The target is a DUF386 domain-containing protein from Negativicutes. Its site spans strands bearing Tyr53, His96, Tyr101 and Glu103, loops bearing Lys56 and Glu64, and helical residues including Asp98 and Ser99.

Target sequence: MIYGNIHQQETYEFLPAAIRRCLTFARTPEFAALATGSHPIEGKECFVNIASYTTKPEAECSWEAHKDYLDIHILSEGSEYIDIAFLENMKLGAYHKDSDYQEVTGKSQARVLLQPGDFLICFPEDGHKPGIAAETPAPLKKGIFKVRI

The starting design, an 85-residue minibinder: GEDIKEIQEKDMISILRKHFKSPEEADLDSIIDVLNNDPFGAFLRGAEYDPETDTVTAIYSNVPGGGLLTYPKDEFIALVKEALQ

All structures and binding outcomes here are computed, not measured. Each variant changes the parent, the best binder so far, which stays in place unless a variant is carried forward.

## Variant 1

Changing glutamate 2 to tyrosine and asparagine 62 to serine lowers predicted affinity. In the binder's first helix, position 2 trades a backbone hydrogen bond to target Lys56 for one to Thr54, and rests against Ser52 and Tyr53. Loop residue Ser62 keeps asparagine's contacts with target Glu64 and Ile144. Binder Phe43 loses target Tyr53, which may contribute.

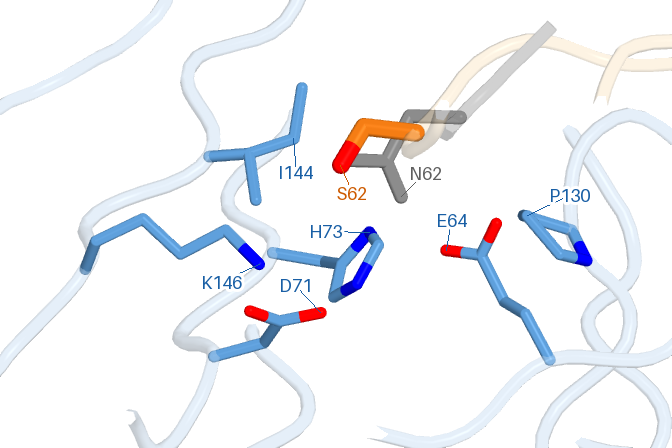
Asparagine 62 to serine near target Glu64, His73 and Ile144, with the old side chain gray, the new orange and target residues blue. The close-ups each come from a single predicted structure, whose polar contacts are dashed; the discussion ignores those that don't recur across predictions.

## Variant 2

Following glutamate 2 to valine, phenylalanine 40 to tyrosine and alanine 47 to tyrosine, the modelled complex is much less stable. Val2 gives up the bond to target Lys56. Loop residue Tyr40 meets target Pro40, abandoning the backbone bond and packing with Ser38, while strand residue Tyr47 only grazes target Asp98. The lost anchors plausibly outweigh a new hydrogen bond from binder Asn62 to target Asp71.

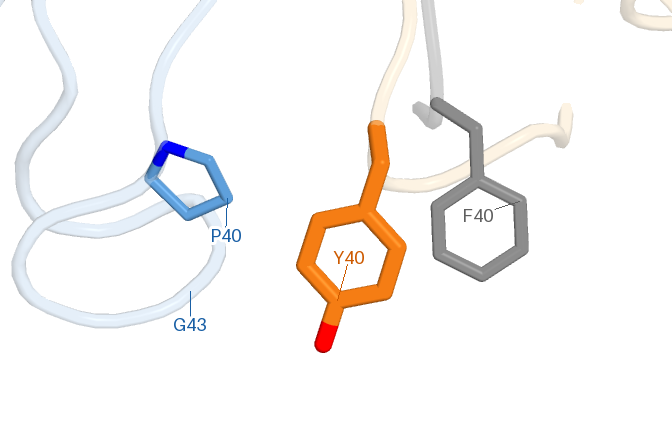
Phenylalanine 40 to tyrosine near target Pro40 and Gly43, with the old binder laid onto the new pose.

## Variant 3

For glutamate 2 to lysine, asparagine 62 to leucine and leucine 68 to phenylalanine, the prediction is far worse binding. No reliable complex emerges. In the parent, strand residue Leu68 lies against target Tyr101 and Glu103, where a rigid ring may fit poorly.

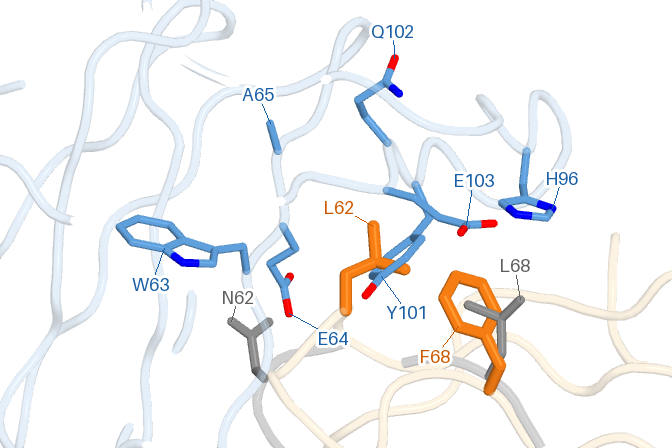
Asparagine 62 to leucine and leucine 68 to phenylalanine on the parent's pose, near target Glu64, Tyr101 and Glu103.

## Variant 4

After glutamate 2 to aspartate and serine 61 to threonine, the predicted interface is less stable. The shorter Asp2 only brushes target Lys56, losing the backbone bond. Loop residue Thr61 settles against target His66, and binder Arg45 gains a hydrogen bond to target Asn49, but these apparently do not compensate.

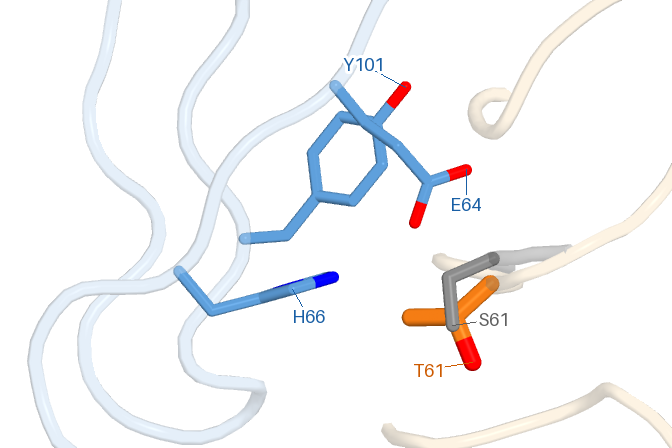
Serine 61 to threonine beside target Glu64, His66 and Tyr101.

## Variant 5

For binding, glycine 41 to threonine with glutamate 48 to alanine is predicted to be strongly detrimental. The binder has no dependable placement. Alanine cannot reproduce the strand glutamate's hydrogen bond to target His96, and threonine may crowd a loop that skims target Gly37, Ser38 and Asn49.

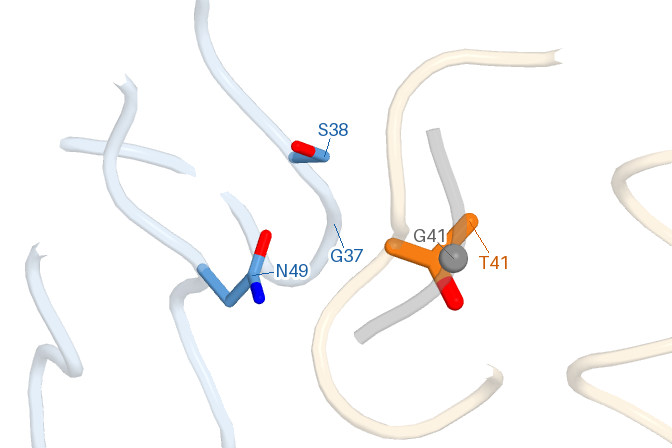
Glycine 41 to threonine on the parent's pose, near target Gly37, Ser38 and Asn49.

## Variant 6

With glycine 46 to asparagine and leucine 68 to isoleucine, computed affinity is much lower. The binding arrangement is unresolved. The parent's Gly46, in a strand, forms a backbone hydrogen bond to target Ser99, possibly leaving little room for a side chain. Isoleucine also reshapes the surface facing target Tyr101.

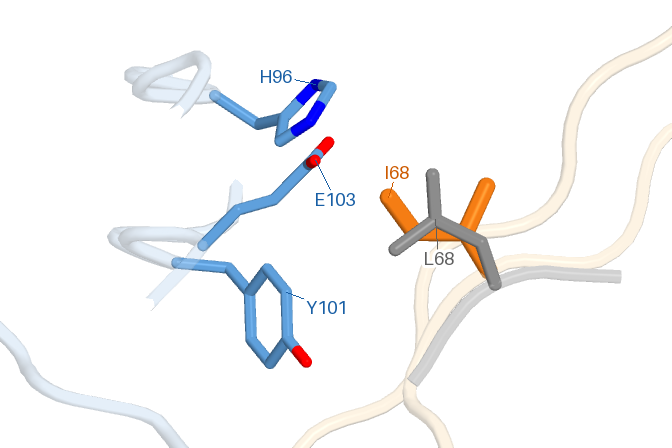
Leucine 68 to isoleucine beside target His96, Tyr101 and Glu103.

## Variant 7

Following tyrosine 60 to glutamine and proline 64 to tyrosine, the complex is expected to be far less stable. No trustworthy structure results. The parent's Tyr60 hardly reaches the target, but Pro64 nestles against target Tyr53, Lys56 and Gly131. Replacing proline may both loosen its loop and overfill that space.

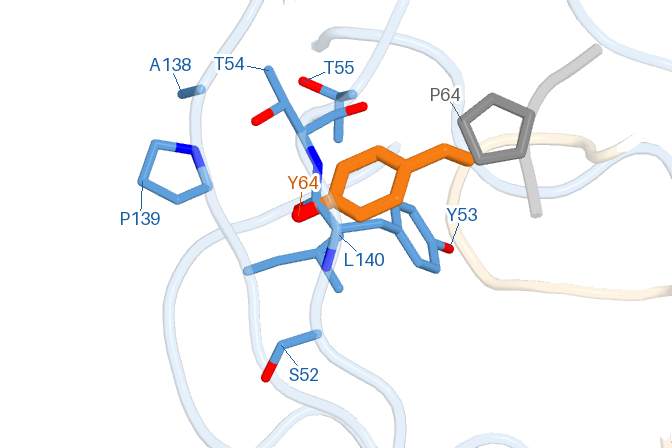
Proline 64 to tyrosine on the parent's pose, near target Ser52, Tyr53 and Thr54.

## Variant 8

Arginine 45 to serine with isoleucine 59 to asparagine gives much worse predicted binding. Docking is uncertain. Both parent residues sit in strands and cover target Ser99, with Ile59 also contacting His96 and Tyr101. A shortened side chain at 45 and a polar one at 59 probably weaken this packing.

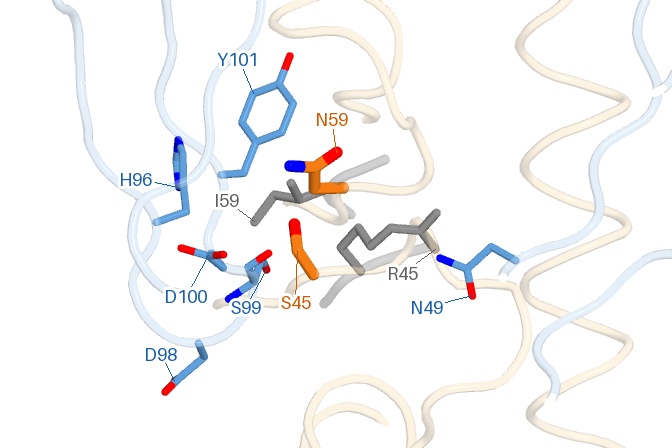
Arginine 45 to serine and isoleucine 59 to asparagine on the parent's pose, near target His96, Ser99 and Tyr101.

## Variant 9

After serine 14 to aspartate, phenylalanine 40 to arginine and phenylalanine 43 to isoleucine, the modelled interface is more stable. Position 40 leaves target Ser38, and its long, polar arginine hydrogen-bonds to the Asp98 backbone. Ile43 largely relinquishes packing on target Ala51 and Tyr53, while binder Val63 gains Tyr53 and Asn62 gains target His73. Helical Asp14 makes no lasting contact. The loops may seat better, although no single change can be credited. This variant becomes the parent.

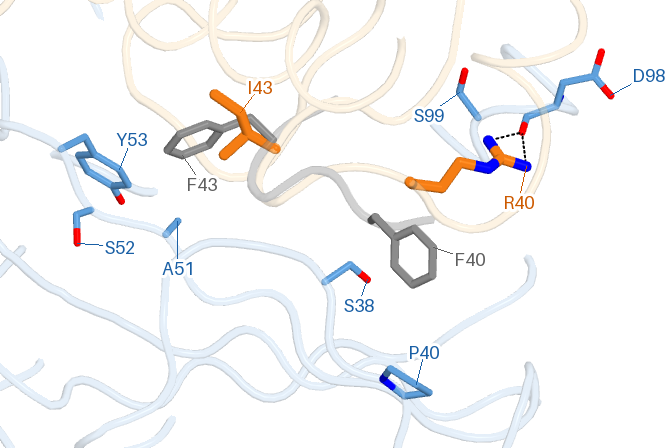
Phenylalanine 40 to arginine and phenylalanine 43 to isoleucine, with target Ser38, Ala51, Tyr53 and Asp98.

## Variant 10

Together, glutamate 2 to isoleucine, glutamate 48 to alanine and asparagine 62 to lysine are predicted to be highly detrimental to binding. No credible pose remains. Position 48 again loses the group that bonds to target His96, and lysine may be too long for asparagine's place against target His73 and Ile144.

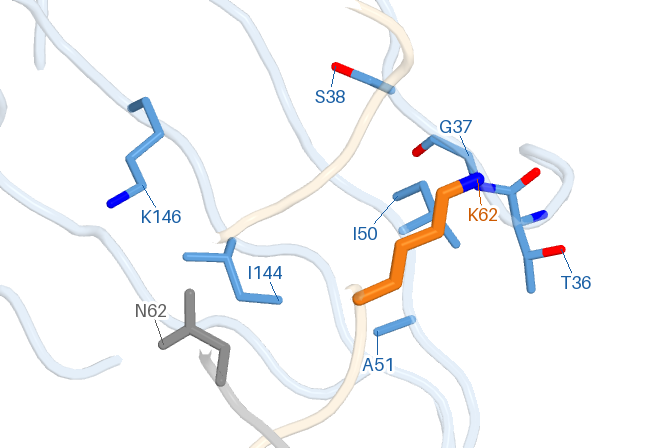
Asparagine 62 to lysine on the parent's pose, near target Ile50, Ile144 and Lys146.

## Variant 11

With glycine 66 to tryptophan and leucine 68 to arginine, predicted affinity is far lower. The complex cannot be modelled reliably. Tryptophan adds bulk to a loop passing target Ser62, while arginine replaces leucine's nonpolar packing on target Tyr101 and Glu103 with a long, charged group. Either could be responsible.

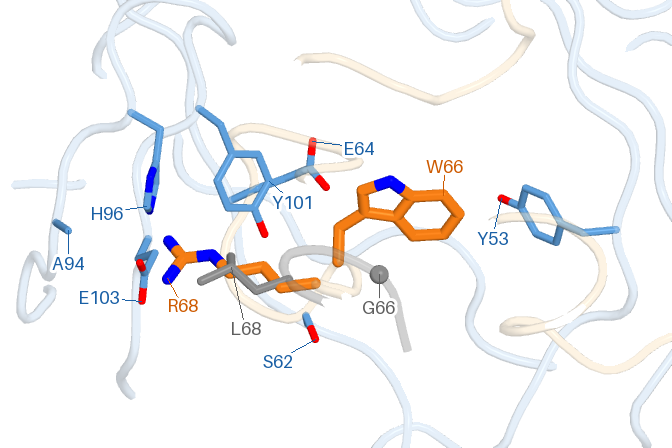
Glycine 66 to tryptophan and leucine 68 to arginine on the parent's pose, near target Ser62, Tyr101 and Glu103.

## Variant 12

Following glycine 1 to serine and valine 80 to isoleucine, the computed complex is more stable. The previously unengaged first residue now lightly touches target Lys56 and Glu60, and binder Asp3 forms a salt bridge with Lys56. This may outweigh the packing lost by binder Ser61 on target Tyr101 and Val63 on target Tyr53. Helical Ile80 stays off the interface. Both changes are carried forward.

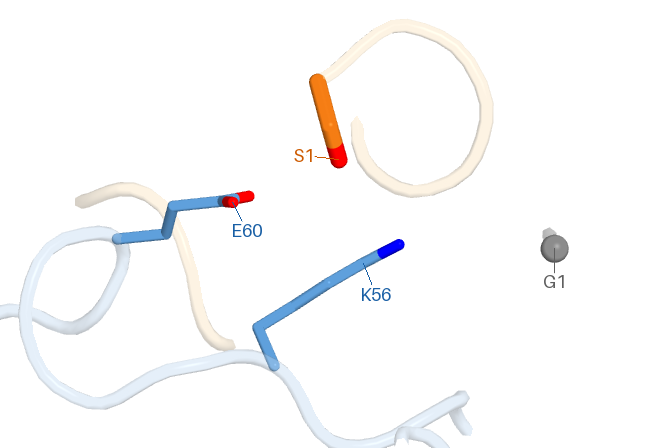
Glycine 1 to serine near target Lys56 and Glu60, with the old binder laid onto the new pose.

## Variant 13

For aspartate 38 to asparagine and glutamate 48 to lysine, the forecast is much worse binding. The binder's position is undetermined. Neutralizing loop residue 38 removes the charge behind its salt bridge with target Lys44, and lysine cannot accept a hydrogen bond from target His96 as glutamate can.

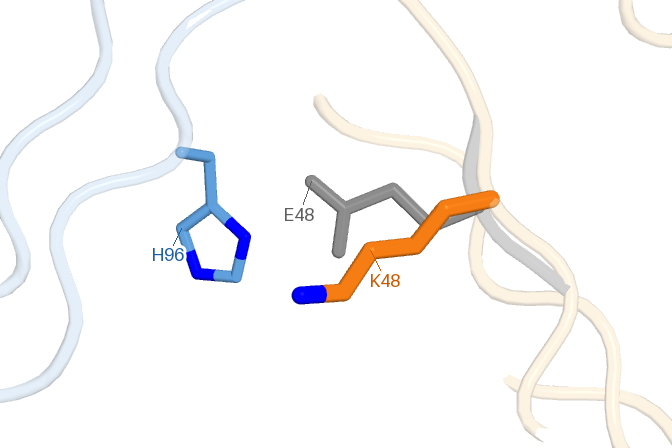
Glutamate 48 to lysine on the parent's pose, beside target His96.

## Variant 14

After glycine 46 to asparagine and serine 61 to tyrosine, the predicted interface is far less stable. No convincing arrangement appears. The parent's small Ser61 hydrogen-bonds to target Glu64, a geometry tyrosine is unlikely to preserve. Asn46 may again crowd target Ser99.

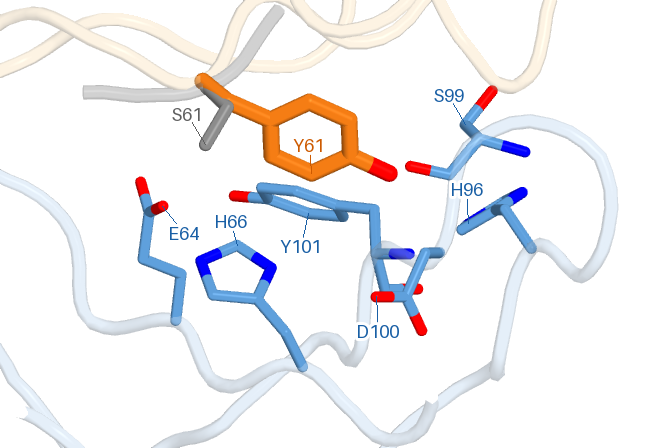
Serine 61 to tyrosine on the parent's pose, near target Glu64, His66 and Tyr101.

## Variant 15

For binding, alanine 26 to valine with alanine 58 to leucine is predicted to be beneficial. Neither position, in a loop and a strand respectively, steadily contacts the target. Binder Ser61 nevertheless regains target Tyr101, and Val63 regains target Tyr53. The larger nonpolar side chains may act indirectly by firming the binder's fold. This variant becomes the parent.

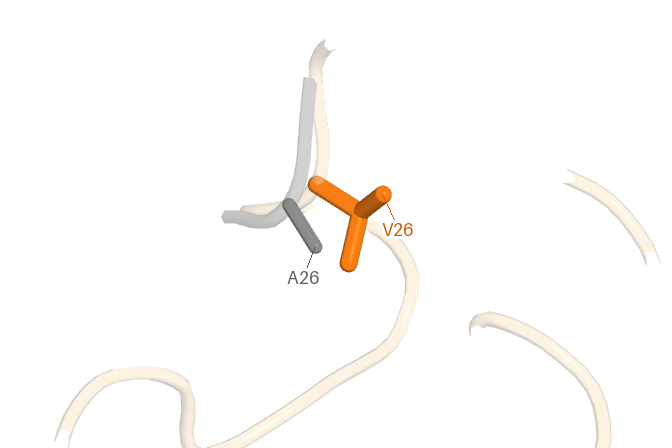
Alanine 26 to valine, with no target residue close enough to draw.

## Variant 16

With alanine 42 to isoleucine and leucine 68 to valine, expected affinity is much lower. No dependable complex is obtained. Loop residue Ala42 fits against target Gly37, where isoleucine may be too bulky, and valine may fall short of target Tyr101 and Glu103.

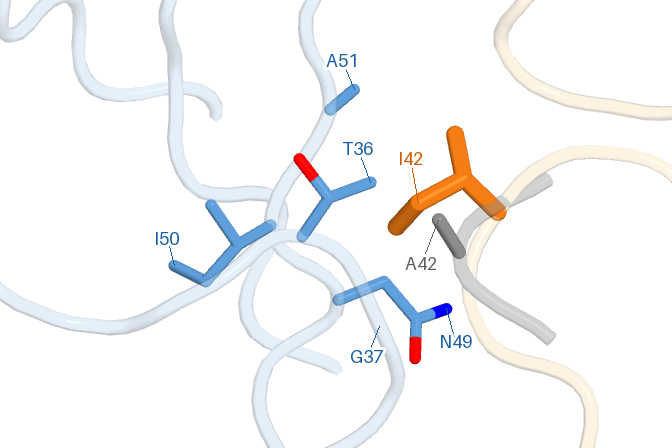
Alanine 42 to isoleucine near target Thr36, Gly37 and Asn49.

## What the predictions favor

Variant 15 is the best design, with a confidently modelled interface and far better predicted binding than the start. It carries Ser1, Asp14, Val26, Arg40, Ile43, Leu58 and Ile80.

Final sequence: SEDIKEIQEKDMIDILRKHFKSPEEVDLDSIIDVLNNDPRGAILRGAEYDPETDTVTLIYSNVPGGGLLTYPKDEFIALIKEALQ

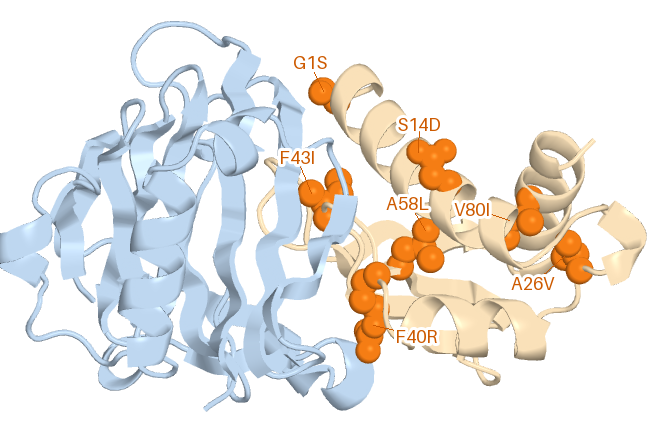
The final complex, with the target pale blue, the binder pale orange and side chains differing from the start as orange spheres.

Around target His96, Ser99 and Tyr101, the predictions favor a hydrogen-bond acceptor at binder position 48 (glutamate), nonpolar packing from Ile59 and Leu68, and the long Arg45. Binder Arg40 adds a bond to the target's Asp98 backbone.

In the binder's loop, compact Ser61 and Asn62 bond to target Glu64, Val63 and Pro64 cover target Tyr53, and Gly65 pairs with the target's Glu60 backbone. Target Lys56 is met by polar Ser1, acidic Asp3 and nonpolar Ile4.

The predictions disfavor replacing binder Glu48 or Leu68, or adding bulk at positions 41, 42, 46, 61, 64 and 66. Because every variant combines changes, these preferences remain inferences.